Designing a helical minibinder against Geob_0921

How can a small protein grip a surface where exposed aromatic rings lie among acidic and basic side chains? Covering the rings can be favorable, but burying a nearby charge without a partner is costly. This is the problem at a helix-and-loop site on the nucleotide-binding protein Geob_0921 from Geotalea daltonii.

Target sequence: MPSFDIVSKVDMQEVDNAVNQAVKEIAQRYDFKGSKSEVTLEKDAIKVLTEDDFRLKAIIDILQSKFIKRGISAKALQYGKVENASGSMVRQVIDVQQGVSKEKGKEINNVIKETKLKVQSQIQDDQVRVTGKNIDDLQQVIQLLKGKDLGLDLQFVNFRQ

Starting binder, 65 residues: SEEEKARRAERLYRAMERLVERARRVLRALEEIGGPEAEALAEELRRRMFDLYRAYWRRMEEILQ

Co-folded model of the target and the binder:
């Protein structure tokens, strides 16, 4: 039966490379002279610690530049709240959305169900498989999902007839 | 000269650091007052300070070129 997979793949080595480039730039900028700013990648979370909201925004701008240069989709990144930290510092966590979570998979299934197209969707680990007899229905699902803001960078792969 | 660039950069850096510290004090005072009016003023101050910080960095880059 015709099918395809919905995935959200992020190259975590490129995320790490972007973080390392941002750290290098921060170390060279005059306005971070004497700063105790930290940018670290721990698993799928980028943790930023700095002295104030204004330096924080500058660090985020640097990171976003490196993400763009390395082709990391903005949709793969979830920016947490800016929070106060000890020592009058501020912090922010950026979560990298690797794979399709169970919650996002359920949301995708609901969107597909609302189409009333004759297709089935099934969560399989970190992806969603969509199956249907009619290839045009599958293409309609793809176009619908491309037009929805699900907060995730989706790729449509493994097409079979 | 390199010495003149360094003195200009240091003066600008210190001036901006003082402005940021003063803005943070105002933001803390607005947080203590609380309520929708104080929150709106705090948001406006943050936005203006973000713009100023970016302009300051552009000027710093020009000095240090």
């Amino acid at each position: 039966m015709p099918s395809f997979d919905i995935v959200s793949k992020v190259d975590m080595q490129e995320v790490d490379n972007a973080v390392n480039q941002a750290v290098k730039e921060i170390a060279q900028r005059y306005d971070f002279k004497g700063s105790k700013s930290e940018v670290t990648l721990e698993k799928d979370a980028i943790k930023v610690l700095t002295e104030d909201d204004f330096r924080l925004k500058a660090i985020i701008d640097i990171l976003q530049s490196k993400f763009i240069k390395r082709g990391i989709s903005a949709k793969a990144l979830q920016y947490g709240k800016v929070e106060n930290a000890s020592g009058s510092m501020v912090r922010q966590v950026i979560d990298v959305q690797q794979g399709v979570s169970k919650e996002k998979g359920k949301e995708i299934n609901n969107v597909i169900k609302e189409t009333k197209l004759k297709v089935q969707s099934q969560i399989q680990d970190d992806q969603v498989r969509v199956t249907g007899k009619n290839i045009d229905d599958l293409q309609q699902v793809i176009q619908l999902l491309k037009g929805k803001d699900l907060g995730l960078d989706l790729q449509f792969v493994n097409f079979r007839q | 000269s390199e010495e003149e660039k360094a003195r200009r950069a240091e003066r600008l850096y210190r001036a901006m650091e003082r402005l940021v510290e003063r803005a943070r004090r105002v933001l803390r005072a607005l947080e203590e007052i609380g309520g929708p009016e104080a929150e709106a003023l705090a948001e406006e101050l943050r936005r203006r300070m973000f713009d100023l910080y970016r302009a300051y960095w552009r000027r710093m880059e020009e000095i240090l070129q």

Nothing here is measured: the structures and effects on binding are computed, and are best read as plausible estimates. Each variant is built on and compared with the baseline, the best design so far, and only substitutions from an improved variant carry forward. Residues belong to the binder unless marked as the target's.

Variant 1. What do E10→Y and Y13→M do in helix 1? The starting binder has no reliable placement on the target, so its contacts are unknown. Result: The modelled interaction gets weaker. This variant cannot be placed either, leaving no contacts to explain the decline.

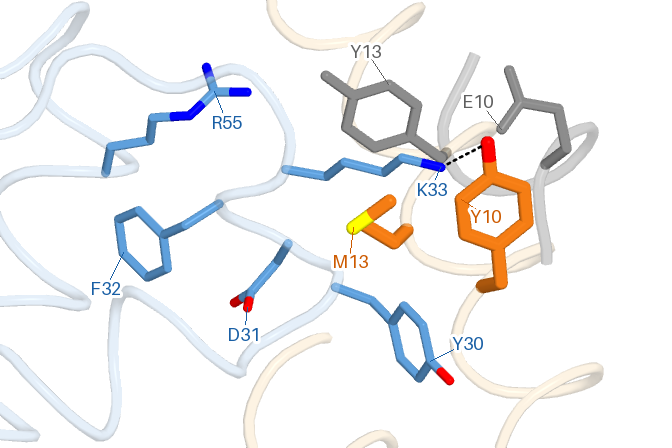
E10→Y and Y13→M, with old side chains gray, new ones orange, and target Y30, D31, F32, K33 and R55 blue. The close-ups each come from a single predicted structure, whose polar contacts are dashed; a bond that most other predictions lack is treated as absent in the text.

Variant 2. What if R24→M removes a charge from helix 1 while W57→Q removes a large ring from helix 2? Neither original residue has a known partner. Result: The pair is predicted to destabilize the complex. The binding geometry remains uncertain, as does the cause.

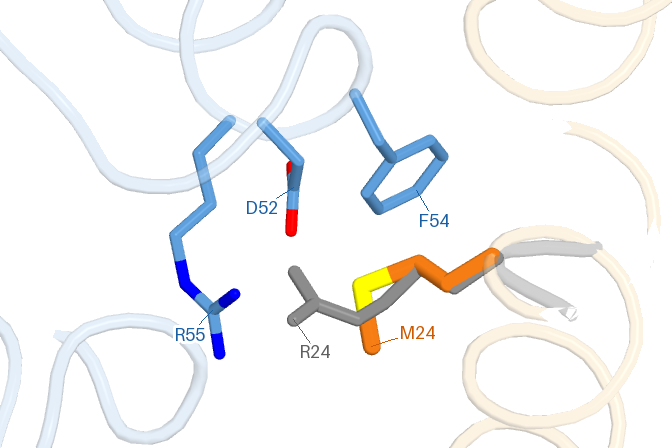
R24→M near target D52, F54 and R55, with the previous binder superimposed on the new pose.

Variant 3. How does the starting design respond to the aromatic substitutions A9→W and E10→F in helix 1 and M49→W in helix 2? Result: Predicted binding weakens. The added hydrophobic surface yields no dependable arrangement to interpret.

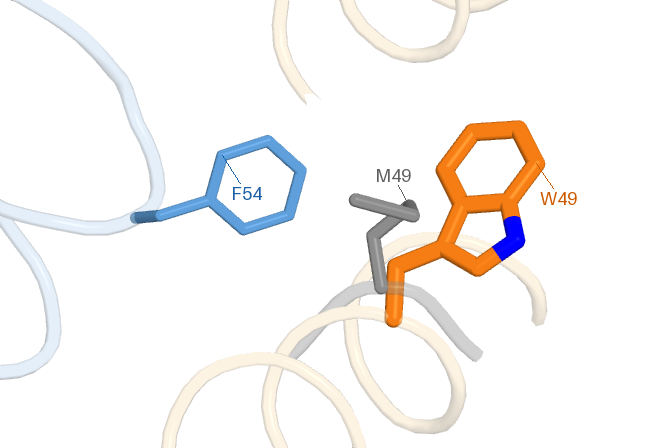
M49→W beside target F54.

Variant 4. What follows from Y56→F and L64→E, which remove a hydroxyl and add an acid at helix 2 positions with no known contacts? Result: The computed interaction is weaker. With the binder still unplaced, the reason is unclear.

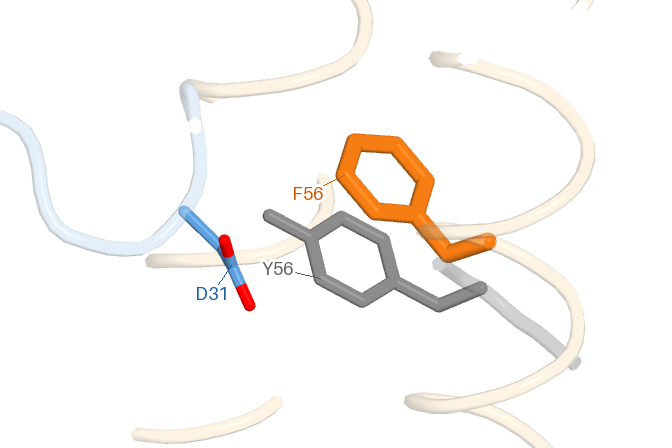
Y56→F beside target D31.

Variant 5. What happens when Y13→H in helix 1 and F50→Y in helix 2 exchange rings whose partners are unknown? Result: The modelled interaction gets stronger, and this becomes the baseline. The binder now takes a defined position, with H13 against target loop residues Y30 and D31, and Y50 against target helix residues D53, F54 and K57. Rings bearing polar groups may suit these partly aromatic, partly charged patches, though neither substitution can be credited alone.

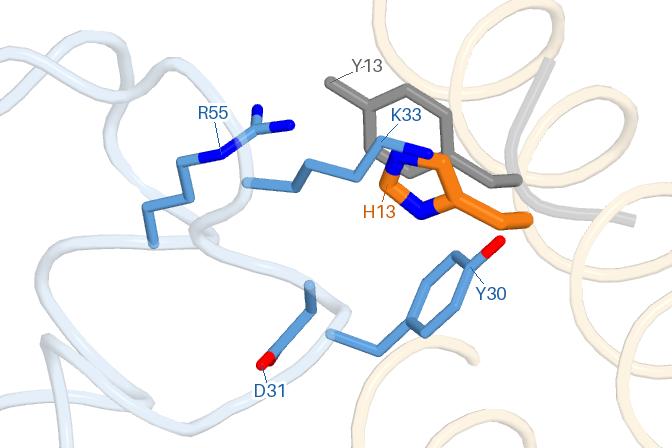
Y13→H among target Y30, D31, K33 and R55.

Variant 6. What is the effect of E10→W and Y53→W? E10 hydrogen-bonds to target Y30 and forms a salt bridge with target K33. Y53 hydrogen-bonds to target D31 and lies against target D31, F54 and A58. Result: The pair is predicted to destabilize the complex greatly, and the defined placement is lost. Tryptophan supplies neither glutamate's charge nor tyrosine's hydroxyl, so both positions probably forfeit polar contacts.

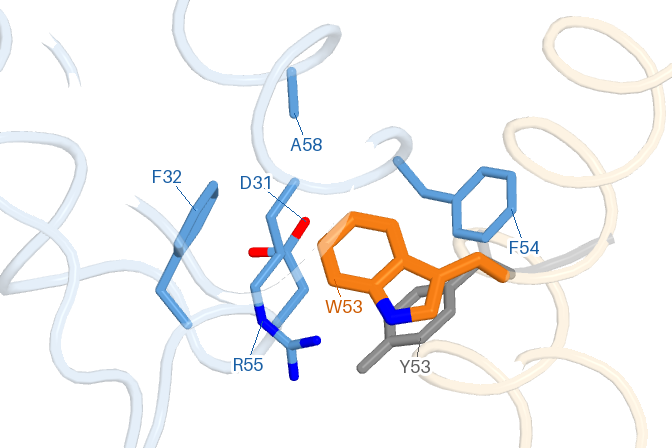
Y53→W near target D31, F54, R55 and A58, with the previous binder overlaid on the new pose.

Variant 7. How do H13→Y and R24→H fare? H13 touches target Y30 and D31, while R24 rests against target D52 and hydrogen-bonds to the backbone of target E51 and S88. Result: The modelled interaction becomes much weaker, with no trustworthy docking. Tyrosine may be too large at position 13, and histidine may lack the reach that arginine has at 24.

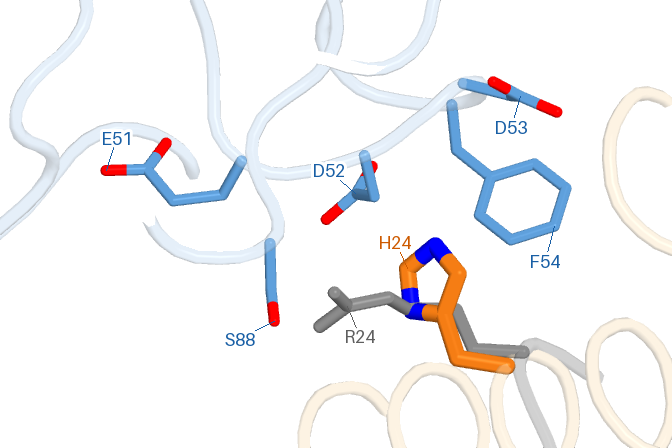
R24→H with target E51, D52, D53, F54 and S88.

Variant 8. What does positive charge from E10→K and W57→R do? E10 engages target Y30 and K33, and W57 covers target R29, Y30 and D31. Result: The complex is predicted to be less stable, and its geometry becomes uncertain. Repulsion from target K33 and R29 is a plausible cause.

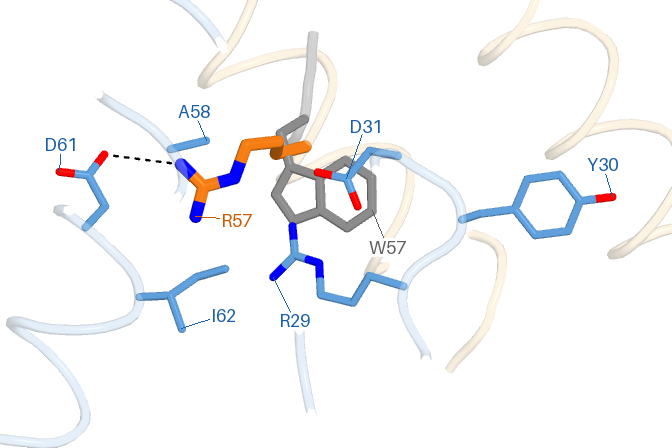
W57→R with target R29, Y30, D31, A58 and D61.

Variant 9. What comes of V20→F and R24→L in helix 1? V20 sits against target D52 and F54, and R24 bonds to the target backbone. Result: Computed binding weakens, and the binder has no clear position. Leucine cannot make arginine's hydrogen bonds, and phenylalanine may crowd the space that valine fills.

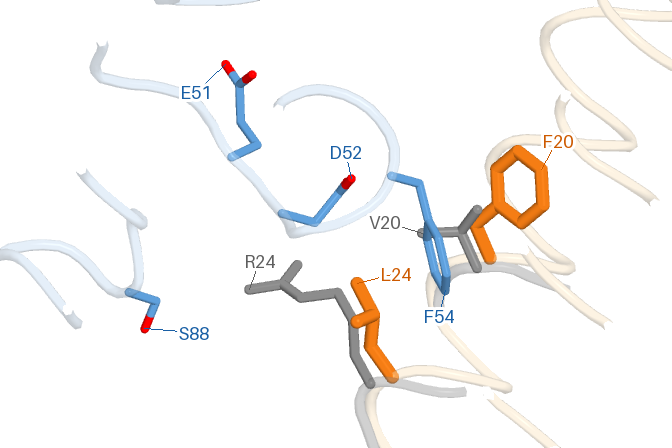
V20→F and R24→L near target E51, D52, F54 and S88.

Variant 10. What if V20→F comes with H13→Y instead? V20 meets target D52 and F54, and H13 meets target Y30 and D31. Result: The modelled interaction gets weaker, with no reliable contacts to inspect. R24 is intact here, which suggests that extra bulk at 13, 20 or both carries its own cost.

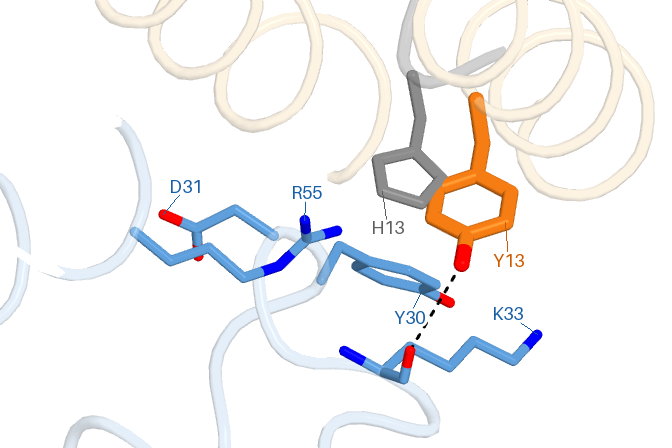
H13→Y among target Y30, D31, K33 and R55.

Variant 11. How does helix 2 respond to M49→G, Y56→A and M60→I? M49 contacts target F54, Y56 contacts target D31, and M60 grazes target Y30. Result: The trio is predicted to stabilize the complex and joins the baseline. I60 now rests on target Y30, G49 only brushes target F54, and A56 has no lasting contact. Y50 leaves target D53 and gains target A58 and D61, hydrogen-bonding to the latter. H13 loses target D31, and R54 no longer sits near the like-charged target K57. Smaller side chains may let the helix settle more favorably, but their contributions cannot be separated.

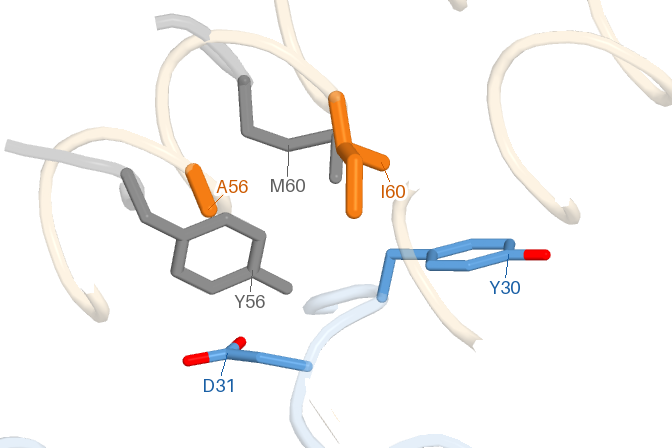
M60→I and Y56→A beside target Y30 and D31.

Variant 12. What do L27→H and Y50→Q change? L27 skims target D53, while Y50 spans target F54, K57, A58 and D61. Result: Predicted binding falls sharply, and the placement becomes unreliable. Glutamine can hydrogen-bond but lacks a broad ring, so lost packing at 50 is a likely cause, although H27 may contribute.

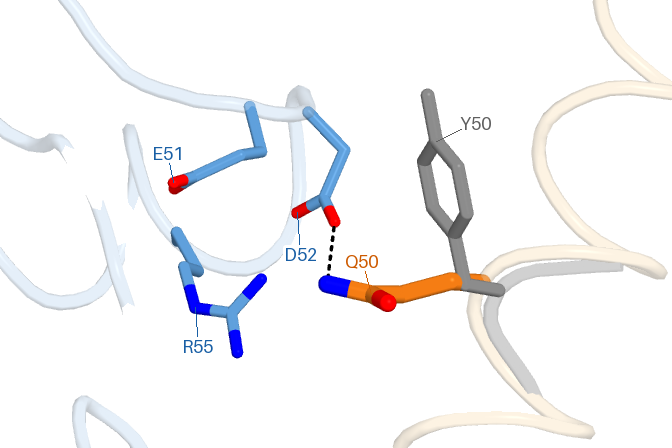
Y50→Q with target E51, D52 and R55, the previous binder superimposed on the new pose.

Variant 13. What happens with Y50→D, Y53→V and W57→E? Y50 hydrogen-bonds to target D61 and Y53 to target D31, and both touch target F54. W57 lies on target Y30 and D31. Result: The modelled interaction is far weaker, with no settled arrangement. Removing both tyrosines probably strips away central packing and hydrogen bonds, and D50 may repel target D61. The share of each substitution is unresolved.

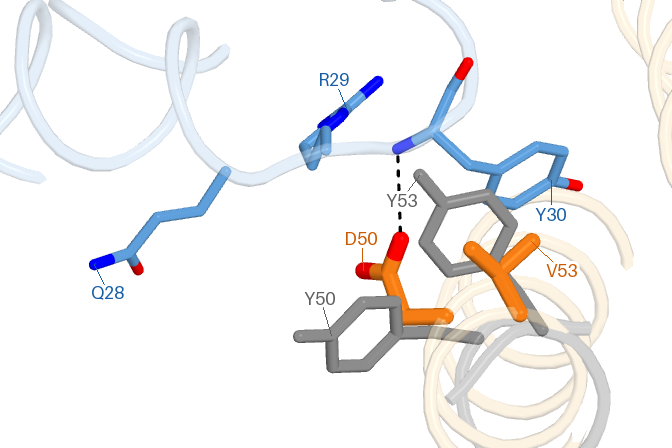
Y50→D and Y53→V with target Q28, R29 and Y30, the previous binder overlaid on the new pose.

Variant 14. What does negative charge from A6→E and W57→E do? A6 has no regular partner, and W57 covers target Y30 and D31. Result: The modelled interaction strengthens, giving a new baseline. E6 forms a salt bridge with target K33 and both touches and hydrogen-bonds to target Y30. E57 forms a salt bridge with target R29, and H13 regains target D31. Pairing with the loop's basic residues apparently outweighs both the lost ring and the closeness of E57 to the acidic target D31.

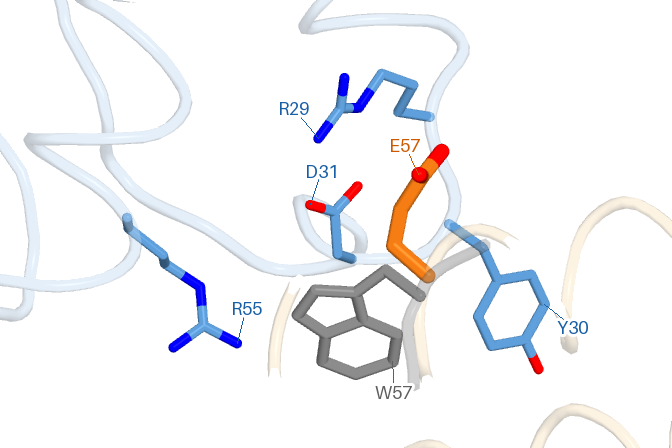
W57→E among target R29, Y30, D31 and R55.

Variant 15. How do E10→Y, A23→I and G49→W fare? E10 hydrogen-bonds to target Y30, A23 sits against target F54, and G49 scarcely reaches that ring. Result: They are predicted to destabilize the complex severely, leaving no dependable placement. Crowding around target F54, loss of the acid at 10, or both could be responsible.

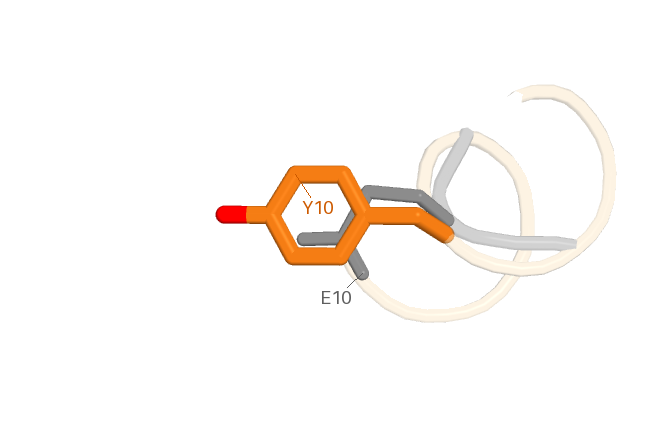
E10→Y with the previous binder superimposed on the new pose and no target residue near enough to draw.

Variant 16. What follows from V20→F and Y50→R? V20 touches target D52 and F54, and Y50 lies along target F54, K57, A58 and D61. Result: The computed interaction gets much weaker. F20 keeps only target F54, and R50 only the like-charged target K57. H13 and R24 gain hydrogen bonds to the target backbone, but E10 loses its bond to target Y30 and E57 its salt bridge with target R29. The substitutions seem to shift the binder, disturbing distant contacts as well as local ones.

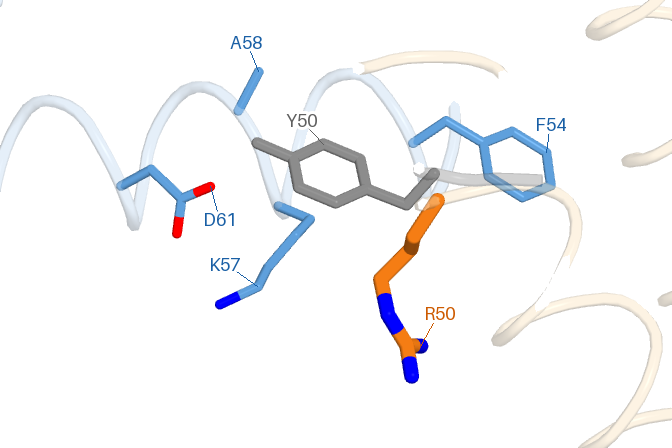
Y50→R beside target F54, K57, A58 and D61.

The best design is variant 14, which carries A6→E, Y13→H, M49→G, F50→Y, Y56→A, W57→E and M60→I. Its predicted interaction is far stronger than the starting design's, and its interface is modelled with moderate confidence.

Final sequence: SEEEKERRAERLHRAMERLVERARRVLRALEEIGGPEAEALAEELRRRGYDLYRAAERRIEEILQ

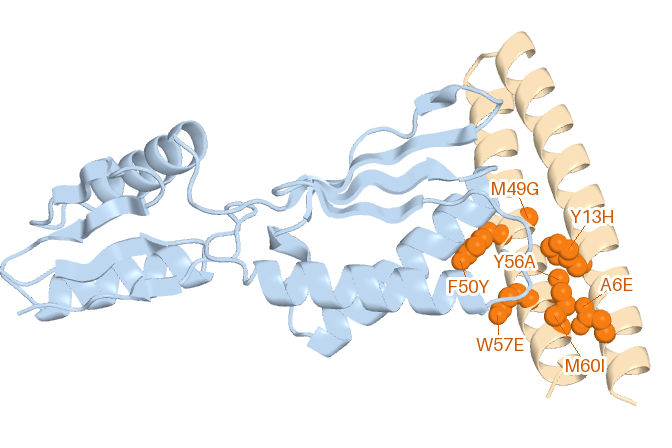
The final complex, with the target pale blue, the binder pale orange, and side chains that differ from the start as orange spheres.

What does this target want from a binder? The predictions favor tyrosines at 50 and 53, whose rings meet target F54 while they hydrogen-bond to target D61 and D31, respectively. Along the target loop they favor histidine at 13 and glutamates at 6, 10 and 57, with nonpolar A9, I60 and L64 around target Y30. Salt bridges from E17 to target R55 and from R46 to target D53 extend the charge matching, though no variant tests them.

Near target F54, the predictions favor small residues at 20, 23 and 49. They disfavor bulk there, replacement of either central tyrosine, a return to tyrosine at 13, aromatic rings at 10, and positive charges facing target R29 and K33. Every variant combines substitutions, so these preferences for single positions remain inferences.